Engineer: The target is a restriction endonuclease, with this sequence: MRQFSTDHLTETQFEKYCVDLLKAMGFVNVRWRKGTGLSSSPSDQGRDIECEFVRTEIDNAVYVERWFVECKHYKQGVPPTKIAGALAWAEAESPDVLLLVASNFFSNPAKEHLEKYKANNRPRFRIKTWELPDLEAASKGKPLLLSNMVWRKSSTS

The starting minibinder is: VSASELSDEYLERIRRLAAAAKRARREGRSDLAEFIYKVLQNFLDSVKDEAEKEAIREIIREYLQ

Predicted starting complex, target first:
């Protein structure tokens, strides 16, 4: 009986876990911004990870989706201010999908902000959100590098 | 420090952000333009290096006046 949690990871470890998870899910060309050595510049550009997903259309045409992924390692709800940059950079650089990942959950104001954003701005990219249950479901059965750190035994014994 | 001494990729991404705000305004999407502008200003406020700040200010001035 194991329980899934990322609360004991550092922010960097959580991002690395997301990188490994995306690779295990079949994403390709997964590029992690912190792996570039940009340590002193405010070059954080509203996404932590860029990756691609190959899709086959009904007519067998092959398309490459470009994804931007922003990871927020928070014990509490992620506020709207923490996702504003990711939205703006997606408008500027036109991915097909913006994936916002909260290690636990997005706050109600953030969820409301996203709904209003979609309604008012009609972005040309799809916005997807993952929260703890999504991370747990996607992680099941995958031998990820950090699996022993995120799948913990219950303390009942 | 001139803009040409910063990473070309970095400055080009800043230019794309400014261009997105200008494009939104040109298309009559003023609420989106102001949202992007606010993000750009907050980013500028977070920059520590004064030469880098001035390079970004020049981009903002060029695109958004």
């Amino acid at each position: 009986m194991r329980q899934f949690s990322t609360d004991h990871l550092t922010e960097t470890q959580f991002e690395k876990y997301c990188v490994d998870l995306l690779k295990a899910m079949g994403f390709v060309n997964v590029r992690w911004r912190k792996g570039t050595g940009l340590s002193s510049s405010p070059s954080d550009q509203g996404r932590d990870i860029e990756c691609e997903f190959v899709r086959t259309e009904i007519d067998n045409a092959v398309y490459v989706e470009r994804w931007f992924v922003e990871c927020k390692h928070y014990k509490q709800g992620v506020p709207p201010t923490k996702i504003a940059g990711a939205l703006a950079w997606a408008e500027a650089e036109s991915p097909d999908v913006l994936l916002l990942v909260a290690s636990n959950f997005f706050s109600n104001p953030a969820k409301e902000h996203l709904e209003k954003y979609k309604a008012n701005n009609r972005p040309r990219f799809r916005i997807k959100t993952w929260e703890l249950p999504d991370l747990e479901a996607a992680s099941k059965g995958k031998p990820l590098l950090l699996s022993n750190m995120v799948w913990r035994k219950s303390s009942t014994s | 420090v001139s803009a040409s001494e910063l990473s070309d990729e970095y400055l080009e991404r800043i230019r794309r952000l400014a261009a997105a705000a200008k494009r939104a305004r040109r298309e009559g999407r003023s609420d989106l333009a102001e949202f992007i502008y606010k993000v750009l200003q907050n980013f500028l406020d977070s920059v520590k290096d004064e030469a880098e700040k001035e390079a970004i200010r020049e981009i903002i001035r060029e695109y958004l006046q």

All structures and binding outcomes here are computed, not measured.

I'm tempted to drop Y10M+R13S+F43V. Would that mean missing a better binder?

Analyst: No, drop it; predicted binding declines sharply, and the variant has no reliable placement. In the starting binder, Tyr10 and Phe43 only graze the target, but Arg13 forms salt bridges with target Glu50 and Glu93, hydrogen-bonds to Gln45 and rests against Trp89. Serine is short and uncharged, so R13S is the likeliest culprit of the three.

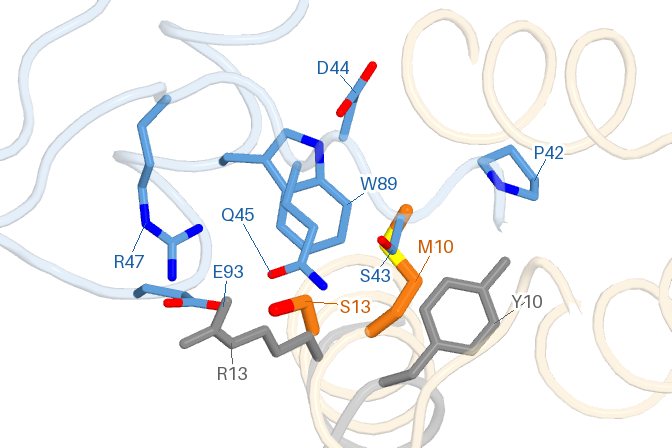
R13S and Y10M overlaid on the earlier pose near target Pro42, Trp89 and Glu93, with old side chains gray, new ones orange and target residues blue. These views use one predicted model apiece and draw its polar contacts as dashes; the text follows the consensus of the predictions, so the two can differ.

Engineer: If we swap in L17F+E52F, does the binder hold onto the target any differently?

Analyst: Yes, it is predicted to lose much of its hold, with no dependable pose. Binder Leu17 sits against target Ala88, Trp89 and Ala92, while binder Glu52 has no steady contact. A rigid ring may fit that helical surface poorly, though neither mutation is isolated.

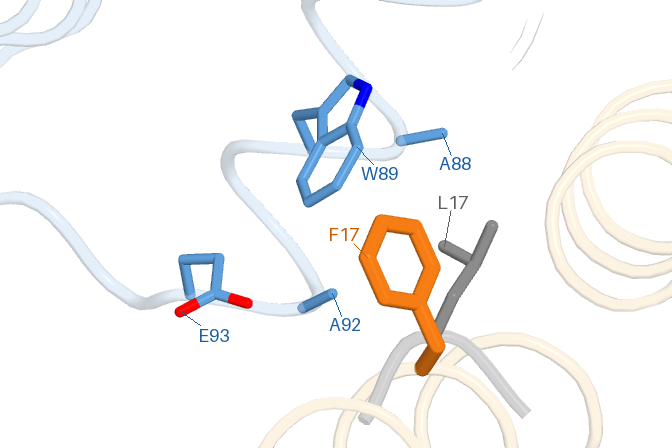
L17F beside target Ala88, Trp89 and Ala92.

Engineer: Does F35M compromise binding relative to the incumbent?

Analyst: No, it's a large predicted improvement and becomes the incumbent. On the binder's second helix, Phe35 lies against target Ala84, Leu87, Ala88 and Tyr117; methionine keeps the first three. Elsewhere, binder Arg16 gains packing against target Glu93, binder Ile36 meets target Ala88, and binder Arg23 hydrogen-bonds to the target's Glu91 backbone. A flexible hydrophobic chain may let the helices settle better than a ring does.

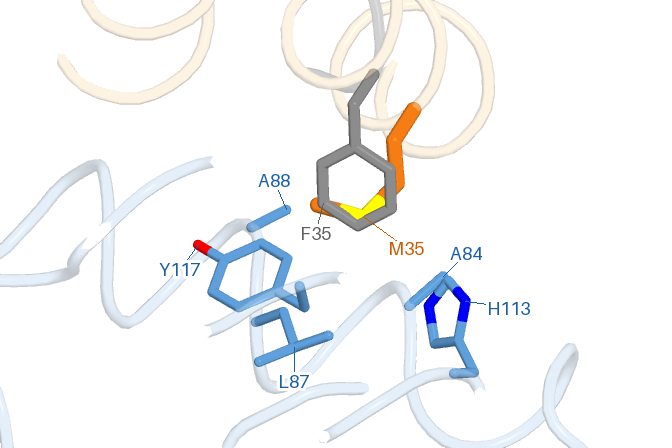
F35M among target Ala84, Leu87, Ala88 and Tyr117.

Engineer: Does R29K+E52D weaken or strengthen the association?

Analyst: Neither, by prediction, so the incumbent stays. In the binder's loop, lysine keeps arginine's charge and its hydrogen bond to the target's Asn121 backbone. Binder Asp52 gives up only a faint touch on target Pro42, and packing shifts a little elsewhere.

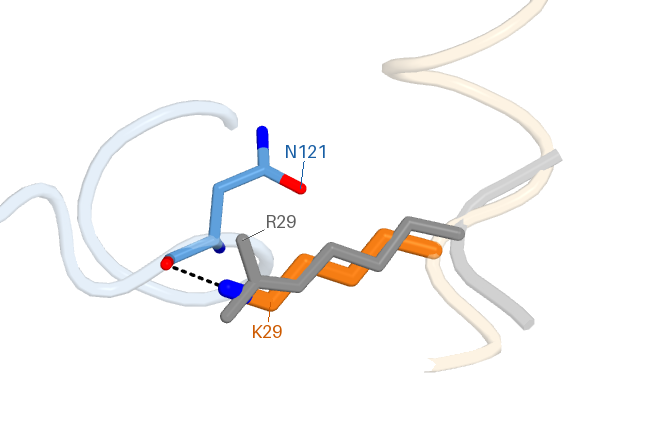
R29K next to target Asn121.

Engineer: Describe the binding consequence of Y10F+R13Y.

Analyst: Decline, and a steep one in the predictions, with no trustworthy pose. The incumbent's Tyr10 leans on target Pro42, and its Arg13 pairs with target Asp44, Glu50 and Glu93. Losing the positive charge beside those acids probably matters more than losing the hydroxyl at position 10.

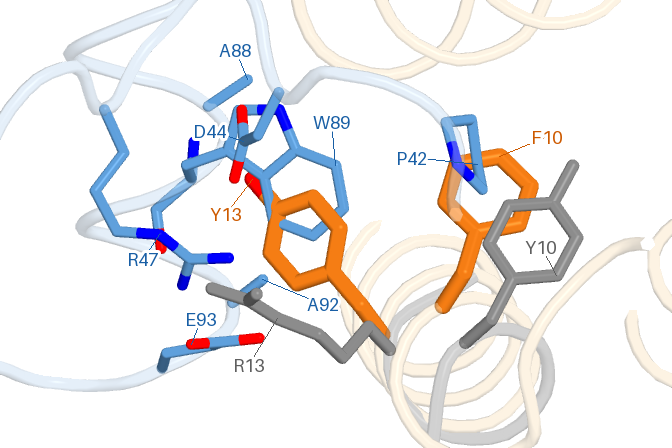
R13Y and Y10F overlaid on the earlier pose near target Pro42, Asp44, Trp89 and Glu93.

Engineer: Statement: E52Q would impair recognition of the target. True?

Analyst: True, predicted recognition is impaired, and the incumbent stays. Glu52, on the binder's third helix, just brushes target Pro42, and glutamine has no steady contact. The mutation removes a negative charge, but the contacts don't explain the decline.

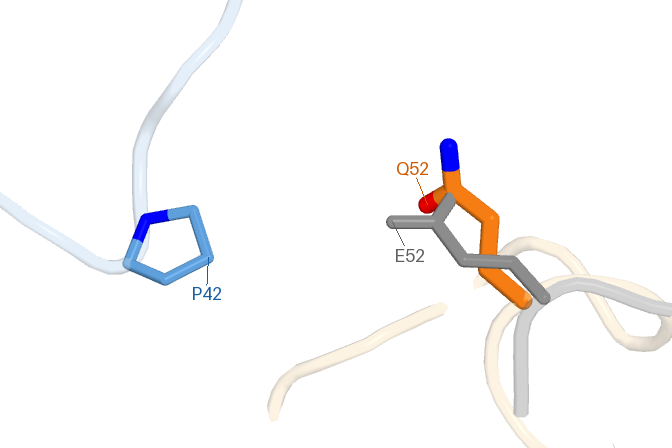
E52Q with target Pro42.

Engineer: Would dropping Y10E+L17S from the panel mean missing a better binder?

Analyst: No, drop it; computed binding falls far below the incumbent's, and no clear pose emerges. Binder Tyr10 covers target Pro42, and binder Leu17 covers the patch around target Trp89. Polar replacements plausibly sacrifice both hydrophobic contacts, in unknown proportion.

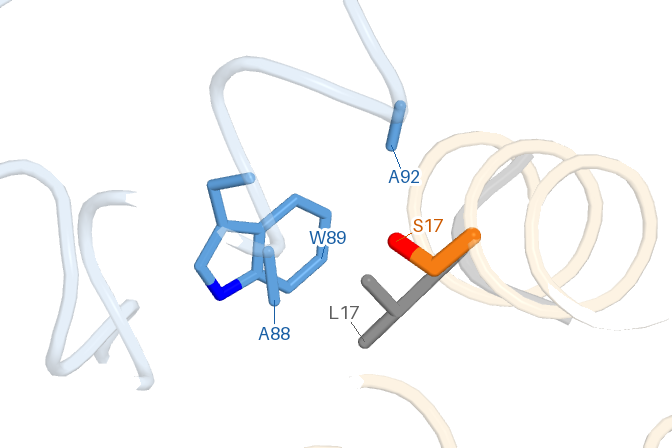
L17S overlaid on the earlier pose by target Ala88, Trp89 and Ala92.

Engineer: With R13I+L32A+F43Y swapped in, does the binder hold on any differently?

Analyst: Yes, its modelled hold is far weaker and its placement uncertain. Isoleucine cannot make binder Arg13's salt bridges, and alanine offers less than binder Leu32 to target Glu91, Tyr117 and Asn121. Binder Phe43, against target Pro42, also gains a hydroxyl. Any of these could contribute.

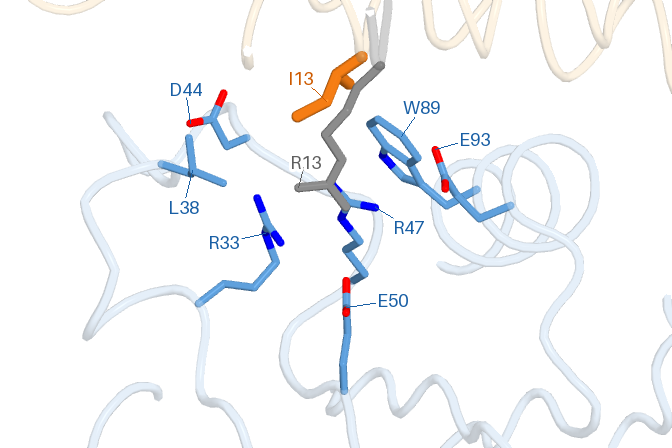
R13I amid target Asp44, Arg47, Glu50, Trp89 and Glu93.

Engineer: Does N42D+F43L compromise binding relative to the incumbent?

Analyst: No, predicted binding improves, and both mutations join F35M. Binder position 43 shifts its packing from target Pro42 to Ser43, so the smaller leucine may suit that loop better. Binder position 42 has no steady contact before or after, although its new charge could still matter.

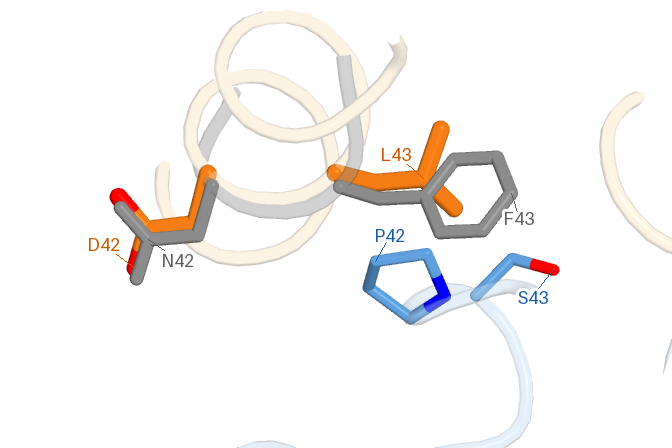
F43L and N42D with target Pro42 and Ser43.

Engineer: Does A3E+S46E+E52V weaken or strengthen the association?

Analyst: It strengthens the predicted association, and all three carry forward. Binder Ser46 rests on target Pro42, whereas the longer glutamate hydrogen-bonds to target Ser43 and Gln45 and lies against the latter. Those bonds may outweigh the lost contact between binder Ala20 and target Glu91. Binder positions 3 and 52 have no steady contacts either way, which points to S46E without proving it.

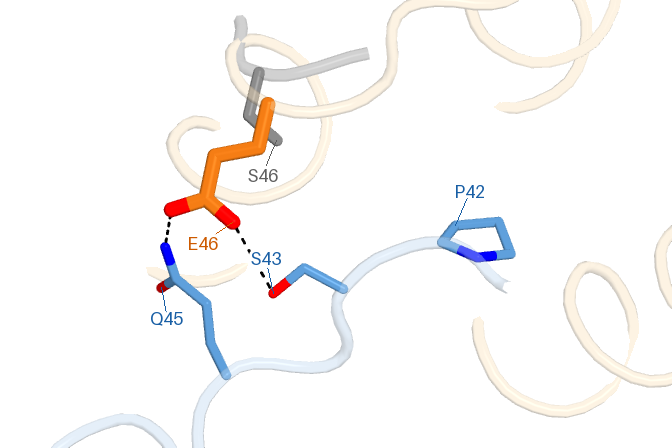
S46E beside target Pro42, Ser43 and Gln45.

Engineer: What is the binding consequence of L6W+L17G+V47F?

Analyst: Decline. The predicted loss is large, and the pose is unresolved. Glycine removes the binder side chain facing target Ala88, Trp89 and Ala92, and tends to destabilize helices. Binder Leu6 touches target Leu38 and binder Val47 skims target Pro42, so added bulk there might also interfere.

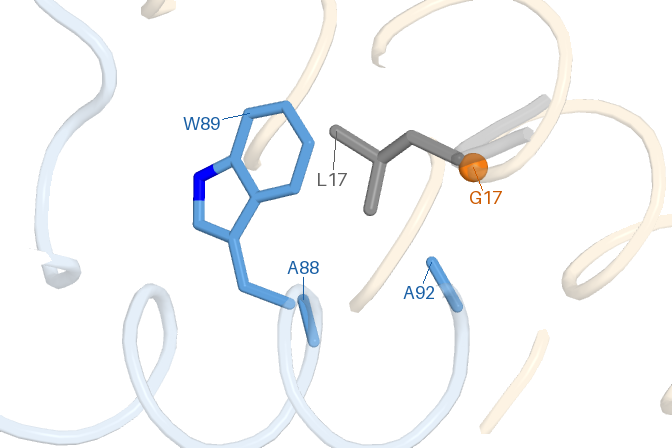
L17G overlaid on the earlier pose against target Ala88, Trp89 and Ala92.

Engineer: Statement: R16K+R23S+L32I would impair recognition. True?

Analyst: True, it is predicted to be badly impaired. Binder Lys16 stays positive but loses arginine's salt bridge to target Glu93, perhaps through shorter reach. Binder Ser23 loses a light touch on target Glu91, while binder Ile32 keeps leucine's partners. The binder's Arg13 and Ile14 also lose packing against target Arg47 and Trp89, respectively. The broken salt bridge is the leading suspect.

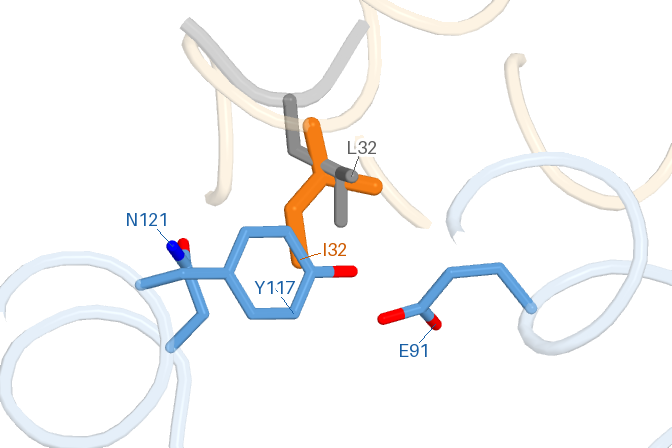
L32I among target Glu91, Tyr117 and Asn121.

Engineer: I'm inclined to drop R13T+I14W. Would I miss a better binder?

Analyst: No, expected binding declines greatly, with no convincing pose. Both original residues on the binder's first helix contact target Trp89. Threonine cannot supply the salt bridges to target Glu50 and Glu93, and the new tryptophan may crowd the site.

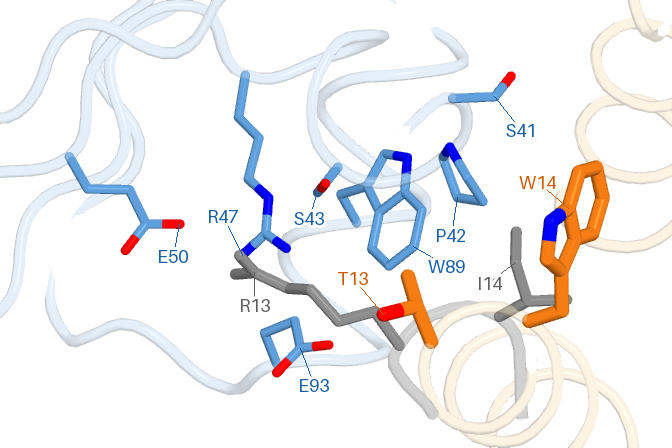
R13T and I14W near target Arg47, Glu50, Trp89 and Glu93.

Engineer: If we swap in R16Y, does the hold change?

Analyst: Yes, the binder is predicted to hold far less well, and it cannot be placed reliably. Its Arg16 both lies against target Glu93 and forms a salt bridge with it. This single mutation shows that the position matters, and together with the lysine variant suggests that it needs both charge and reach.

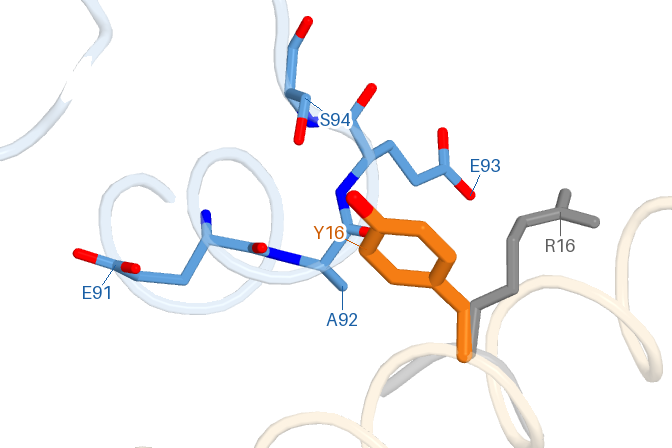
R16Y overlaid on the earlier pose by target Glu91, Ala92 and Glu93.

Engineer: Does L6K+R29K compromise binding relative to the incumbent?

Analyst: No, it's a predicted improvement, and both are kept. Binder Lys6 still contacts target Leu38, presumably through its hydrocarbon stem. Binder position 29 trades a salt bridge with target Glu91 for packing and a backbone hydrogen bond at target Asn121. Binder Ala20 regains target Glu91, while binder Ile14 loses target Trp89. Since R29K brings no gain alongside E52D, the benefit may depend on L6K or the changed background.

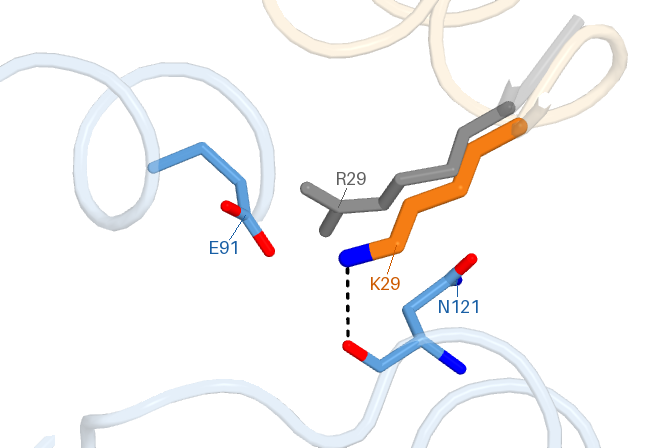
R29K with target Glu91 and Asn121.

Engineer: Does R13I alone weaken or strengthen the association?

Analyst: It greatly weakens the predicted association, leaving no credible pose. The incumbent's Arg13 forms a salt bridge with target Glu93 and lies against target Trp89 and Arg47, despite the latter's like charge. Isoleucine is shorter, branched and neutral, so hydrophobic bulk apparently cannot substitute.

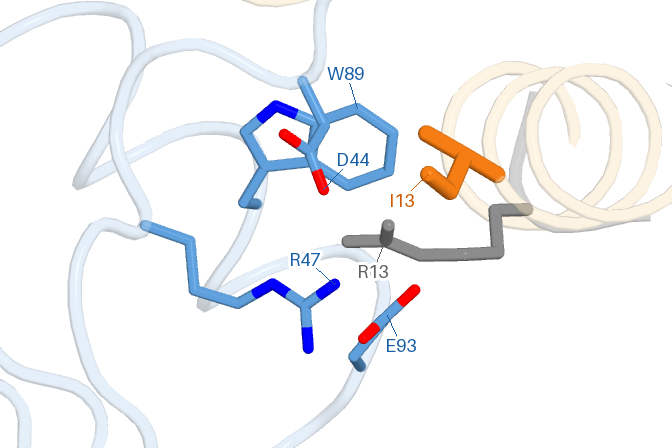
R13I overlaid on the earlier pose near target Arg47, Trp89 and Glu93.

Engineer: Which design is best overall?

Analyst: The one carrying A3E+L6K+R29K+F35M+N42D+F43L+S46E+E52V, which has a confidently modelled interface and far better predicted binding than the start: VSESEKSDEYLERIRRLAAAAKRARREGKSDLAEMIYKVLQDLLDEVKDEAVKEAIREIIREYLQ

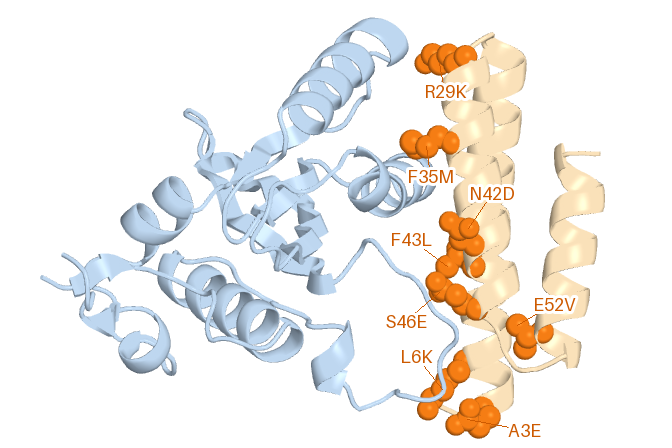
The whole final complex, target pale blue and binder pale orange, with side chains that differ from the start as orange spheres.

Engineer: What does this target want from a binder?

Analyst: The predictions favor aliphatic side chains along the target helix from Ala84 to Ala92, supplied by binder Leu17, Ala20, Leu32, Met35, Ile36 and Val39. At 35, methionine is strongly preferred to phenylalanine. Beside that patch, they favor arginines at binder positions 13 and 16, both paired with target Glu93.

At the edges, they favor binder Leu43 and a hydrogen-bonding Glu46 against the target's Ser43 to Gln45 loop, where binder Tyr10 also sits, plus binder Lys6 by target Leu38 and binder Lys29 by target Asn121. These preferences are less certain because the mutations come in groups.

The clearest thing to avoid is replacing either arginine. Aromatic, polar or absent side chains at binder position 17 also look unfavorable, although each appears only alongside other mutations.